Nanobody substitutions at the PilZ domain of YcgR

The target is the PilZ domain of the flagellar brake protein YcgR from Janthinobacterium sp.: QRREFYRVPTPLTAPVSCTVPYTTEGVTIEVATTLHNISGGGVSLVDEKKLLSTTIGLTYQNCKIVLPGSGLITVALQVRNVLELTLTNGKSINRIGCEFINPSNGTLATVQKYIT

The starting binder is a 118-residue nanobody (VHH): EVQLVESGGGLVQPGRSLTLSCAASGFTVGDYLMGWYRQAPGKQRELVAAILKDLIVYADSVKGRFTISRDNAKNSIYLQMNSLRPEDTALYYCARLSLYKQDERTVWGQGTQVTVSS

The two are predicted to dock like this:
């Protein structure tokens, strides 16, 4: 596994959204999530309402992430791990670790600008 | 075995209301993208409404008149149809939609007929 990816937490005061679209049988829905962290190789998503499939190896296509100060990226995210967390109020959420799949050089540059 | 059974269709006058039900077995409705579709004679089957957890989508032609809902305890979804018009006449289908995998098939019910006529 790559050891060179820095994990940068997203600040609570500047949350970063990630929109995960699904299209099937003429319907498109968009699931709004936020990032827990980001690196050059991927992101960790916070799925508070448990709307996303957690199947390992599943790829969410055409996800849109708006990185403050850096720009918008459109990426494919493959599920690599899932952590179910119980919050202090008793609610459970999913934290979904994802890898970028075949990101463009422009995407990688935009992510690096945000991290730096 | 995954099954979807629609009910509640019938003949109603324009301007009236009707509630369709879809009872599911073999899976939990709250875990899937679920939809109502309709097909009028000579037309393609079209989306009416879909629901995934708290996310809801409506076709423009029914927005404001139809409401999709889910009852997890009864493992069912519903379509409340208000202010019905003759153009709403169709065979209405419940569907469990594919979310993630190219080989996972949409599951369709048998349909329930709604006829809106004077």
């Amino acid at each position: 596994q790559r050891r060179e990816f820095y994990r940068v937490p997203t600040p609570l005061t500047a949350p970063v959204s990630c929109t995960v679209p699904y299209t099937t049988e003429g319907v498109t829905i968009e699931v709004a999530t936020t990032l827990h962290n980001i690196s050059g190789g991927g992101v960790s998503l916070v799925d508070e309402k448990k709307l996303l499939s957690t199947t390992i190896g599943l790829t969410y296509q055409n996800c849109k992430i708006v990185l403050p100060g850096s720009g918008l990226i459109t990426v494919a995210l493959q599920v690599r791990n899932v952590l179910e967390l119980t919050l202090t109020n008793g609610k459970s959420i999913n934290r979904i670790g994802c890898e970028f799949i075949n990101p463009s050089n422009g995407t990688l540059a935009t992510v690096q600008k945000y991290i730096t | 075995e995954v099954q979807l059974v629609e009910s509640g269709g019938g003949l109603v006058q324009p301007g009236r209301s009707l509630t369709l039900s879809c009872a599911a077995s073999g899976f939990t409705v709250g875990d899937y993208l679920m939809g109502w579709y309709r097909q009028a004679p000579g037309k393609q089957r079209e989306l009416v409404a879909a629901i995934l957890k708290d996310l809801i989508v409506y076709a423009d032609s029914v927005k404001g008149r139809f409401t999709i809902s889910r009852d997890n305890a009864k493992n069912s979804i519903y379509l409340q149809m208000n202010s019905l018009r003759p153009e709403d006449t169709a065979l209405y289908y419940c569907a469990r939609l594919s979310l993630y995998k190219q080989d996972e098939r949409t599951v369709w019910g048998q349909g329930t007929q709604v006829t809106v006529s004077s």

The site comprises two stretches of target strand and loop, V20 to V31 and K49 to Y60. At the start, binder framework residues Y37 and L47 meet target E25 and V27, respectively. In CDR2, L52 and K53 rest on target L51, D54 forms a salt bridge with target K49, and V57 touches target V27. CDR3 contacts target Y22, T24, E25, S53 and L58. Numbering is sequential along each chain and follows no antibody scheme.

Nothing here is measured; all structures and effects on binding are computed. Each variant is built on, and compared with, the best design so far.

Q: In your view, is the L97R, Y100V variant a gain or a loss for binding?

A: Seemingly a large loss, as modelled. Binder L97 originally lies against target T24 and E25, and binder Y100 against target Y22, S53 and L58. The variant adds a charge and removes an aromatic ring, but it cannot be placed reliably, so contacts cannot show which change matters.

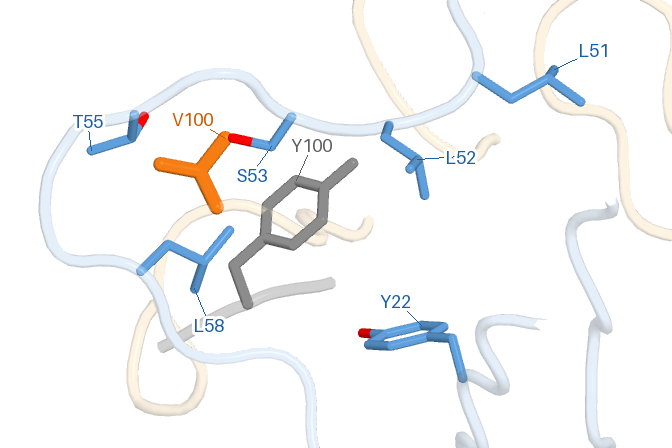
Y100V is shown with the old side chain in gray, the new in orange, and target residues, including Y22, S53 and L58, in blue. In every panel, a dashed line is a polar contact in that particular model; the description keeps to bonds found in a majority of the models.

Q: Might the L33W, D54N, T106M variant be expected to bind more poorly?

A: Yes, much poorer binding is expected. No dependable pose emerges. Asparagine lacks the charge for the salt bridge to target K49, methionine lacks threonine's hydroxyl for bonding to target E25, and tryptophan adds bulk where leucine only grazes the target. Any of these could contribute.

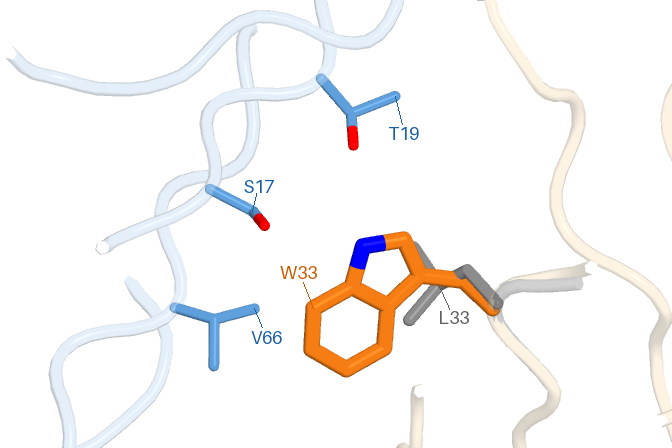
L33W is shown with target S17, T19 and V66, the old binder overlaid on the new pose.

Q: Does L55I with Y100S reduce binding to the target?

A: No, predicted binding holds. Binder S100 gives up the ring's packing but makes a backbone hydrogen bond to target Y22, while I55 stays marginal and V57 leaves target V27. Binder Q102 now touches target T55, and binder D103 bonds to target S53 and T55, which may compensate. Neither substitution is kept.

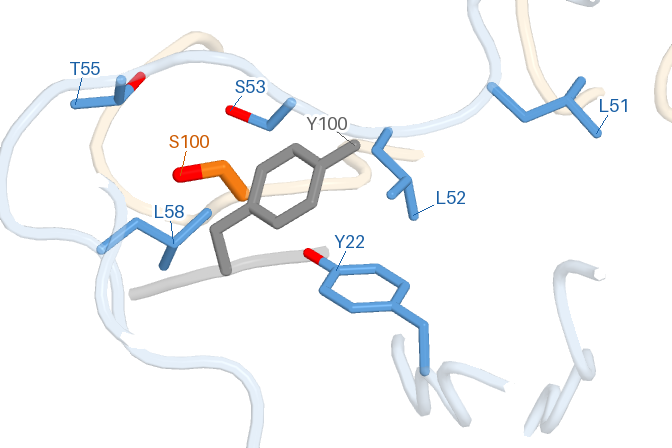
Y100S is shown near target Y22, S53 and L58.

Q: Should I prioritize K53V with S98P when choosing which binders to make?

A: No particular reason; predicted binding is about the same. Valine takes over lysine's contact with target L51, and proline retains the backbone hydrogen bond to target T24, suggesting that neither original side chain is essential. Some packing on target T24, E25 and V27 is lost elsewhere, and the starting design stays.

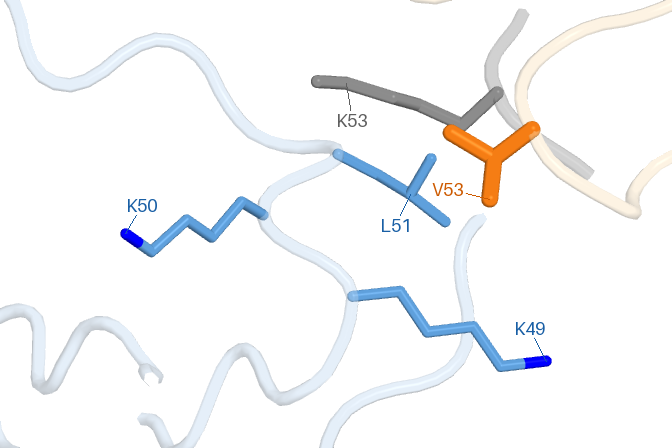
K53V is shown beside target K49, K50 and L51.

Q: Do L33R, L99Y and Y100I make the binder–target association less stable?

A: Yes, the modelled association is far less stable. Binder L99 and Y100 both lean on target Y22 beforehand. Reshaping both while adding a charge at position 33 may spoil the fit, but there is no trustworthy pose to confirm it.

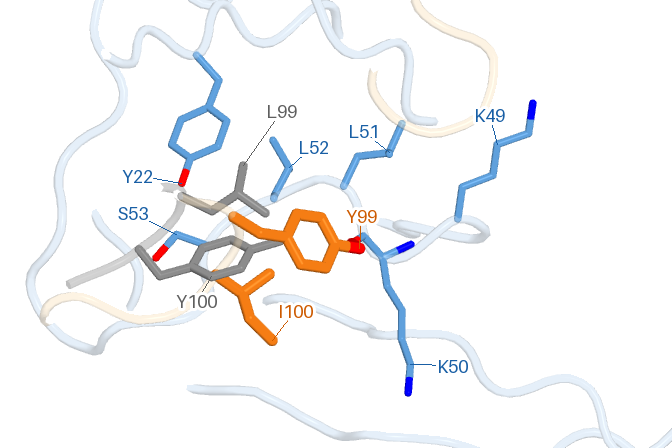
Y100I and L99Y are shown with target Y22, L51 and S53, the old binder overlaid on the new pose.

Q: Would you call L33D with S98T a gain or a loss for binding?

A: A large loss, by prediction. The original L33 skims target T24, V27 and I29, and binder S98 makes a backbone hydrogen bond to T24. Aspartate may suit that largely nonpolar patch poorly, though the variant's placement is too uncertain to tell.

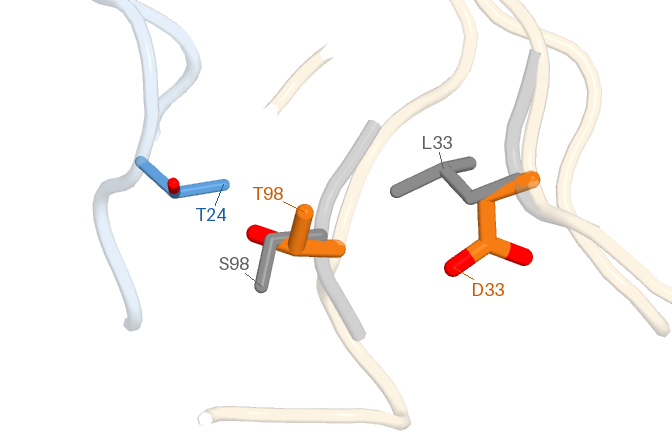
S98T and L33D are shown with target T24, the old binder overlaid on the new pose.

Q: Might the S98Y, T106Y variant be expected to bind more poorly?

A: Yes, poorer binding is expected. Binder Y98 hydrogen-bonds to target Y22 and the L51 backbone, and binder Y106 to target T24 and E25. However, the pose shifts, and despite new packing on target Y22 and I29, binder D54 loses its salt bridge and Y37 its bond to the target E25 backbone. Accommodating the rings apparently costs more than it returns.

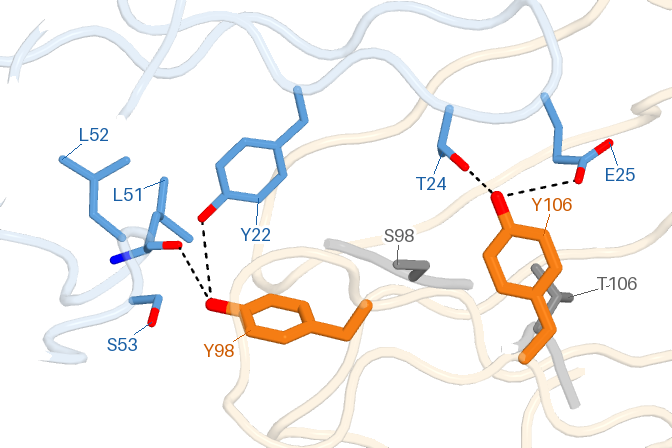
S98Y and T106Y are shown among target Y22, T24, E25 and L51.

Q: Do L55F, S98T and T106H reduce binding to the target?

A: Yes, they reduce predicted binding. Binder F55 reaches target I29, the backbone bond from position 98 moves from target T24 to Y22, and H106 bonds to target T24 instead of E25. Packing elsewhere is both gained and lost. The missing E25 bond may contribute, but no single cause is isolated.

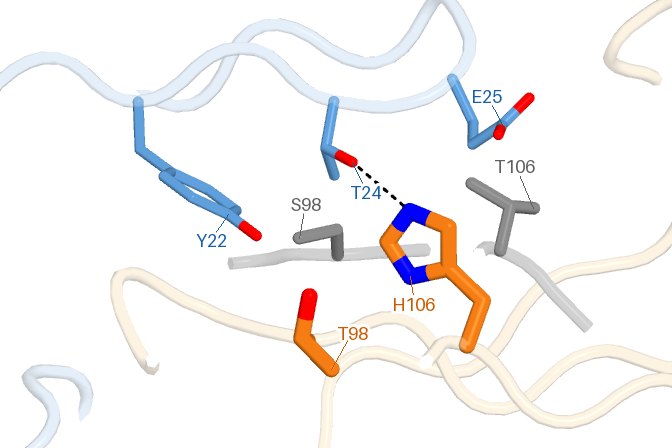
T106H and S98T are shown with target Y22, T24 and E25.

Q: Should I prioritize K53D with Y100N?

A: No particular reason; computed binding is essentially unchanged. Binder D53 still rests on target L51 despite the reversed charge. Binder N100 touches target Y22 and L58 and adds a backbone bond to Y22. A new backbone bond from binder L99 to target S53 may offset binder D54 approaching the like-charged target E4. The starting design remains the best so far.

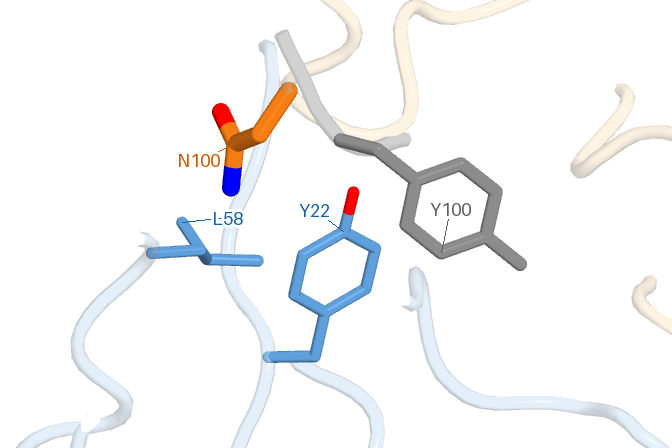
Y100N is shown with target Y22 and L58, the old binder overlaid on the new pose.

Q: Does S98P with Y100W make the association less stable?

A: No, it is predicted to become far more stable, and both substitutions are carried forward. Where tyrosine meets target Y22, S53 and L58, tryptophan nestles among V20, Y22, V31, L52, S53 and Y60. It also hydrogen-bonds to the target L51 backbone. Binder P98 and W100 both make backbone bonds to target Y22, and binder L33 now touches that residue.

The larger indole plausibly fills this mostly hydrophobic pocket better. S98P changes little when paired with K53V, which points toward tryptophan, although proline may help by stiffening the loop.

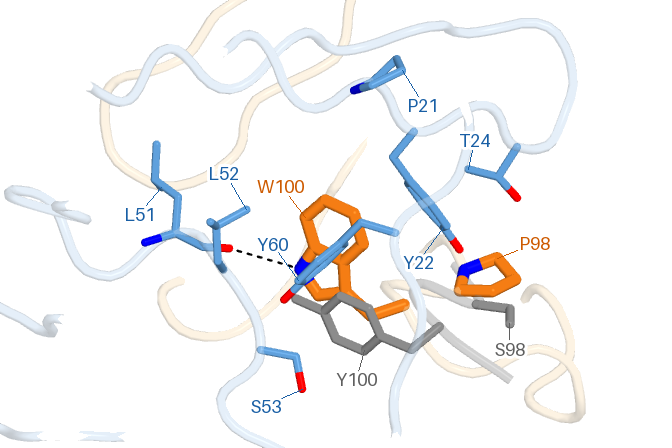
Y100W and S98P are shown with target Y22, L51, L52, S53 and Y60.

Q: Is G30D with L55I a gain or a loss, in your view?

A: Seemingly a slight gain in predicted binding, so both are kept. Binder position 30 has no lasting target contact either way. Binder L55 by now lies against target I29 and V31, and isoleucine preserves that hydrophobic match. The contacts do not explain the gain.

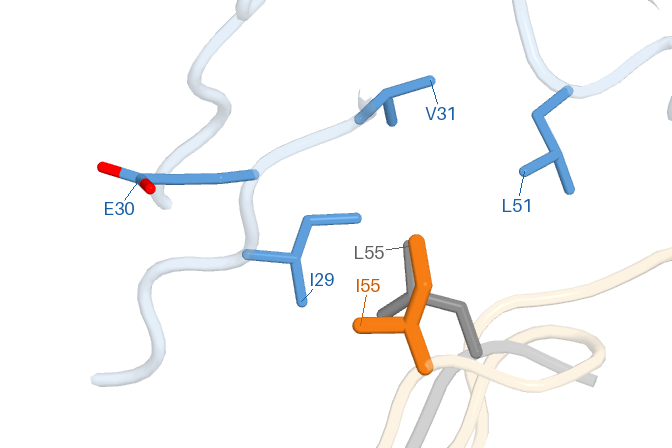
L55I is shown beside target I29, E30, V31 and L51.

Q: Might the D30E, K101D, Q102R variant be expected to bind more poorly?

A: No; it is expected to bind slightly better, and becomes the best design so far. Binder K101 has no steady partner, whereas D101 hydrogen-bonds to target S53 and T55 and touches L58. A short carboxylate suits those hydroxyl-bearing residues. Binder E30 and R102 make no persistent contact, so K101D is the likeliest contributor, though it is not tested alone.

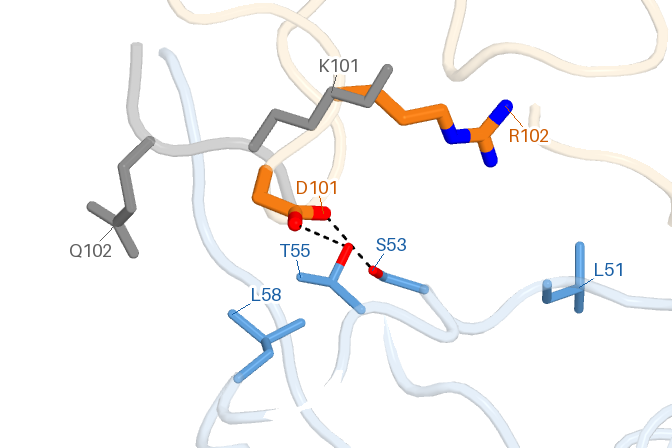
K101D and Q102R are shown with target S53, T55 and L58.

Q: Do L33F, D101H and T106H reduce binding?

A: Yes, predicted binding falls sharply. Binder H101 loses the bonds to target S53 and T55, and H106 bonds to target E25 without packing against it. Binder F33 spreads over target Y22, T24, V27 and I29, while binder I55 and W100 lose target V31, perhaps because the ring crowds the interface. A new salt bridge from binder R45 to target E25 does not rescue the variant.

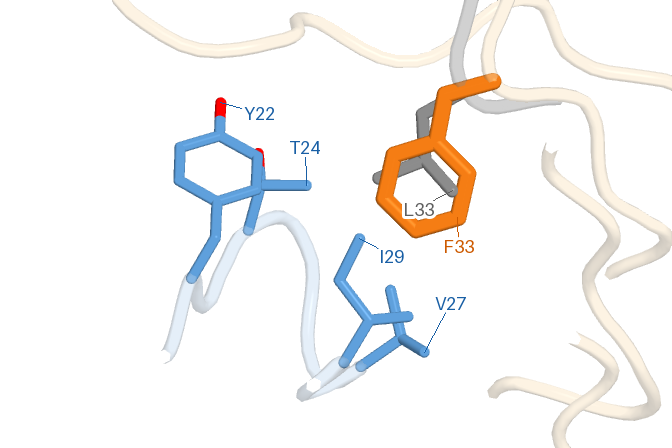
L33F is shown against target Y22, T24, V27 and I29.

Q: Should I prioritize the K53G, D103G, T106S variant?

A: No particular reason; binding is predicted to be similar, and it is not kept. Binder G53 scarcely reaches target L51, and position 103 remains without a steady partner. Serine preserves the hydrogen bond to target E25 without threonine's packing, suggesting that a small hydroxyl suffices. Binder W100 gains target L58 but loses its S53 contact and L51 bond.

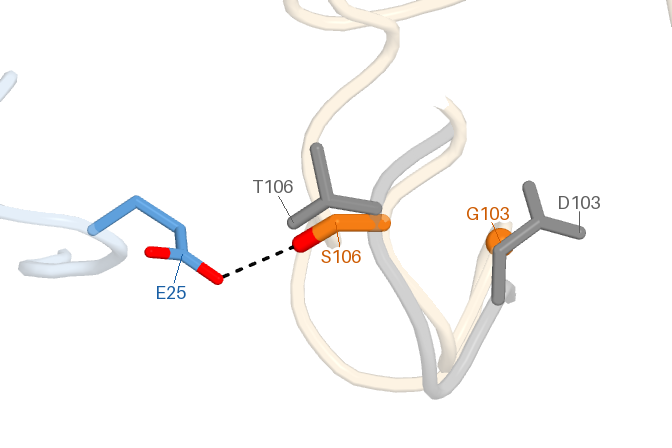
T106S and D103G are shown with target E25.

Q: Does D31N with K53A make the association less stable?

A: No, the modelled association is slightly more stable, and both are carried forward. Alanine still touches target L51, while binder position 31 has no steady contact before or after. Removing a positive charge near target K49 might help, but the contacts show no clear cause.

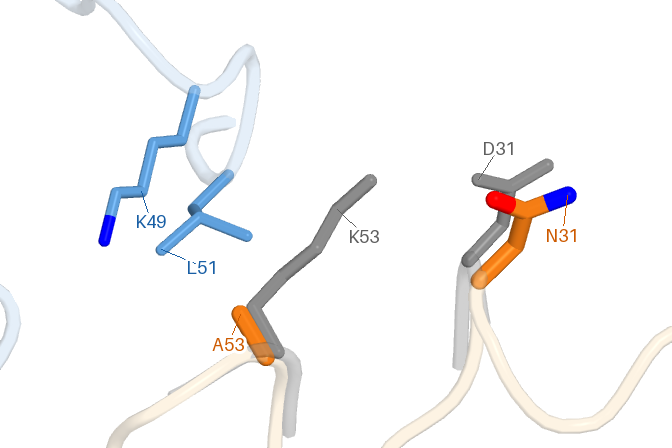
K53A and D31N are shown with target K49 and L51.

Q: Would you kindly tell me whether P98S with W100Y is a gain or a loss?

A: Seemingly a large loss in computed binding. Tyrosine occupies much of the same pocket and bonds to the target V20 backbone, but lacks tryptophan's bond to target L51 and its contacts with P21 and S53. Binder S98 bonds to target Y22 and T24, yet binder L33 and A53 lose their packing on target Y22 and L51, respectively. This reversal supports the proline–tryptophan pair without separating their roles.

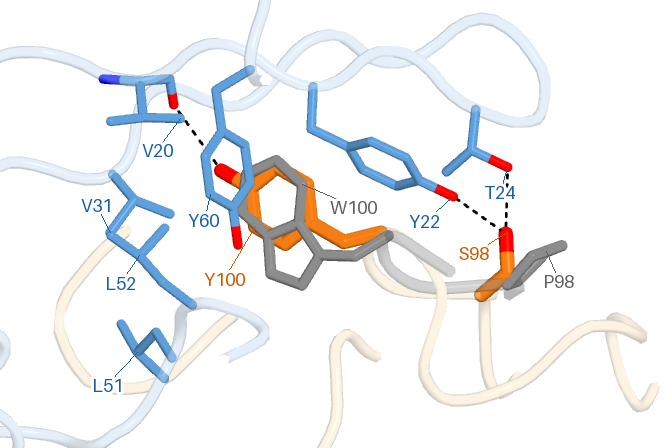
W100Y and P98S are shown among target V20, Y22, T24, L51 and Y60.

Q: Might the L99F, D103H variant be expected to bind more poorly?

A: No; similar binding is expected, and neither substitution is kept. Binder F99 packs against target L51 instead of Y22 and makes a backbone bond to Y22, while H103 finds no steady partner. Binder W100 loses target P21 and V31, so gains and losses may cancel.

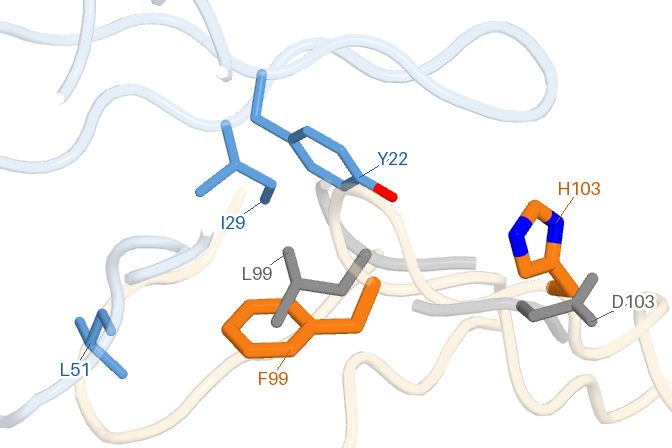
L99F and D103H are shown with target Y22, I29 and L51.

The best design overall carries G30E, D31N, K53A, L55I, S98P, Y100W, K101D and Q102R. Its interface is modelled with confidence, and it is predicted to bind far better than the start.

Its sequence is: EVQLVESGGGLVQPGRSLTLSCAASGFTVENYLMGWYRQAPGKQRELVAAILADIIVYADSVKGRFTISRDNAKNSIYLQMNSLRPEDTALYYCARLPLWDRDERTVWGQGTQVTVSS

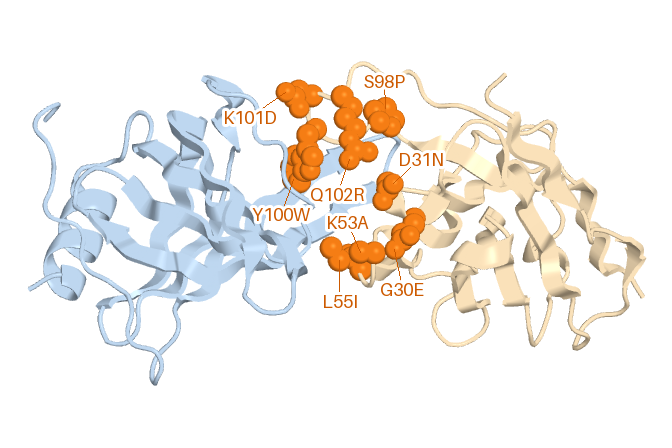
The whole final complex is shown with the target in pale blue, the binder in pale orange, and side chains that differ from the start as orange spheres.

Above all, the predictions favor binder W100 together with P98: a large aromatic side chain in the pocket lined by target V20, P21, Y22, V31, L52 and Y60, with backbone bonds to Y22. Around it they favor short polar residues, with binder D101 facing target S53 and T55, and threonine or serine at 106 facing target E25. Binder Y37 and L97 also hold E25, and D54 pairs with target K49. Modest hydrophobic side chains supply the rest: binder L33, L47, I55, V57 and L99 cover target Y22, V27, I29 and V31, while binder L52 and A53 meet target L51. Position 53 tolerates varied chemistry.

The predictions disfavor variants with aromatic or charged residues at binder position 33, bulky residues at 106, threonine or tyrosine at 98, or valine or isoleucine at 100. Each of these appears only alongside other substitutions, so the individual warnings are inferences. Added contacts are no guarantee of better predicted binding when established ones are lost in exchange.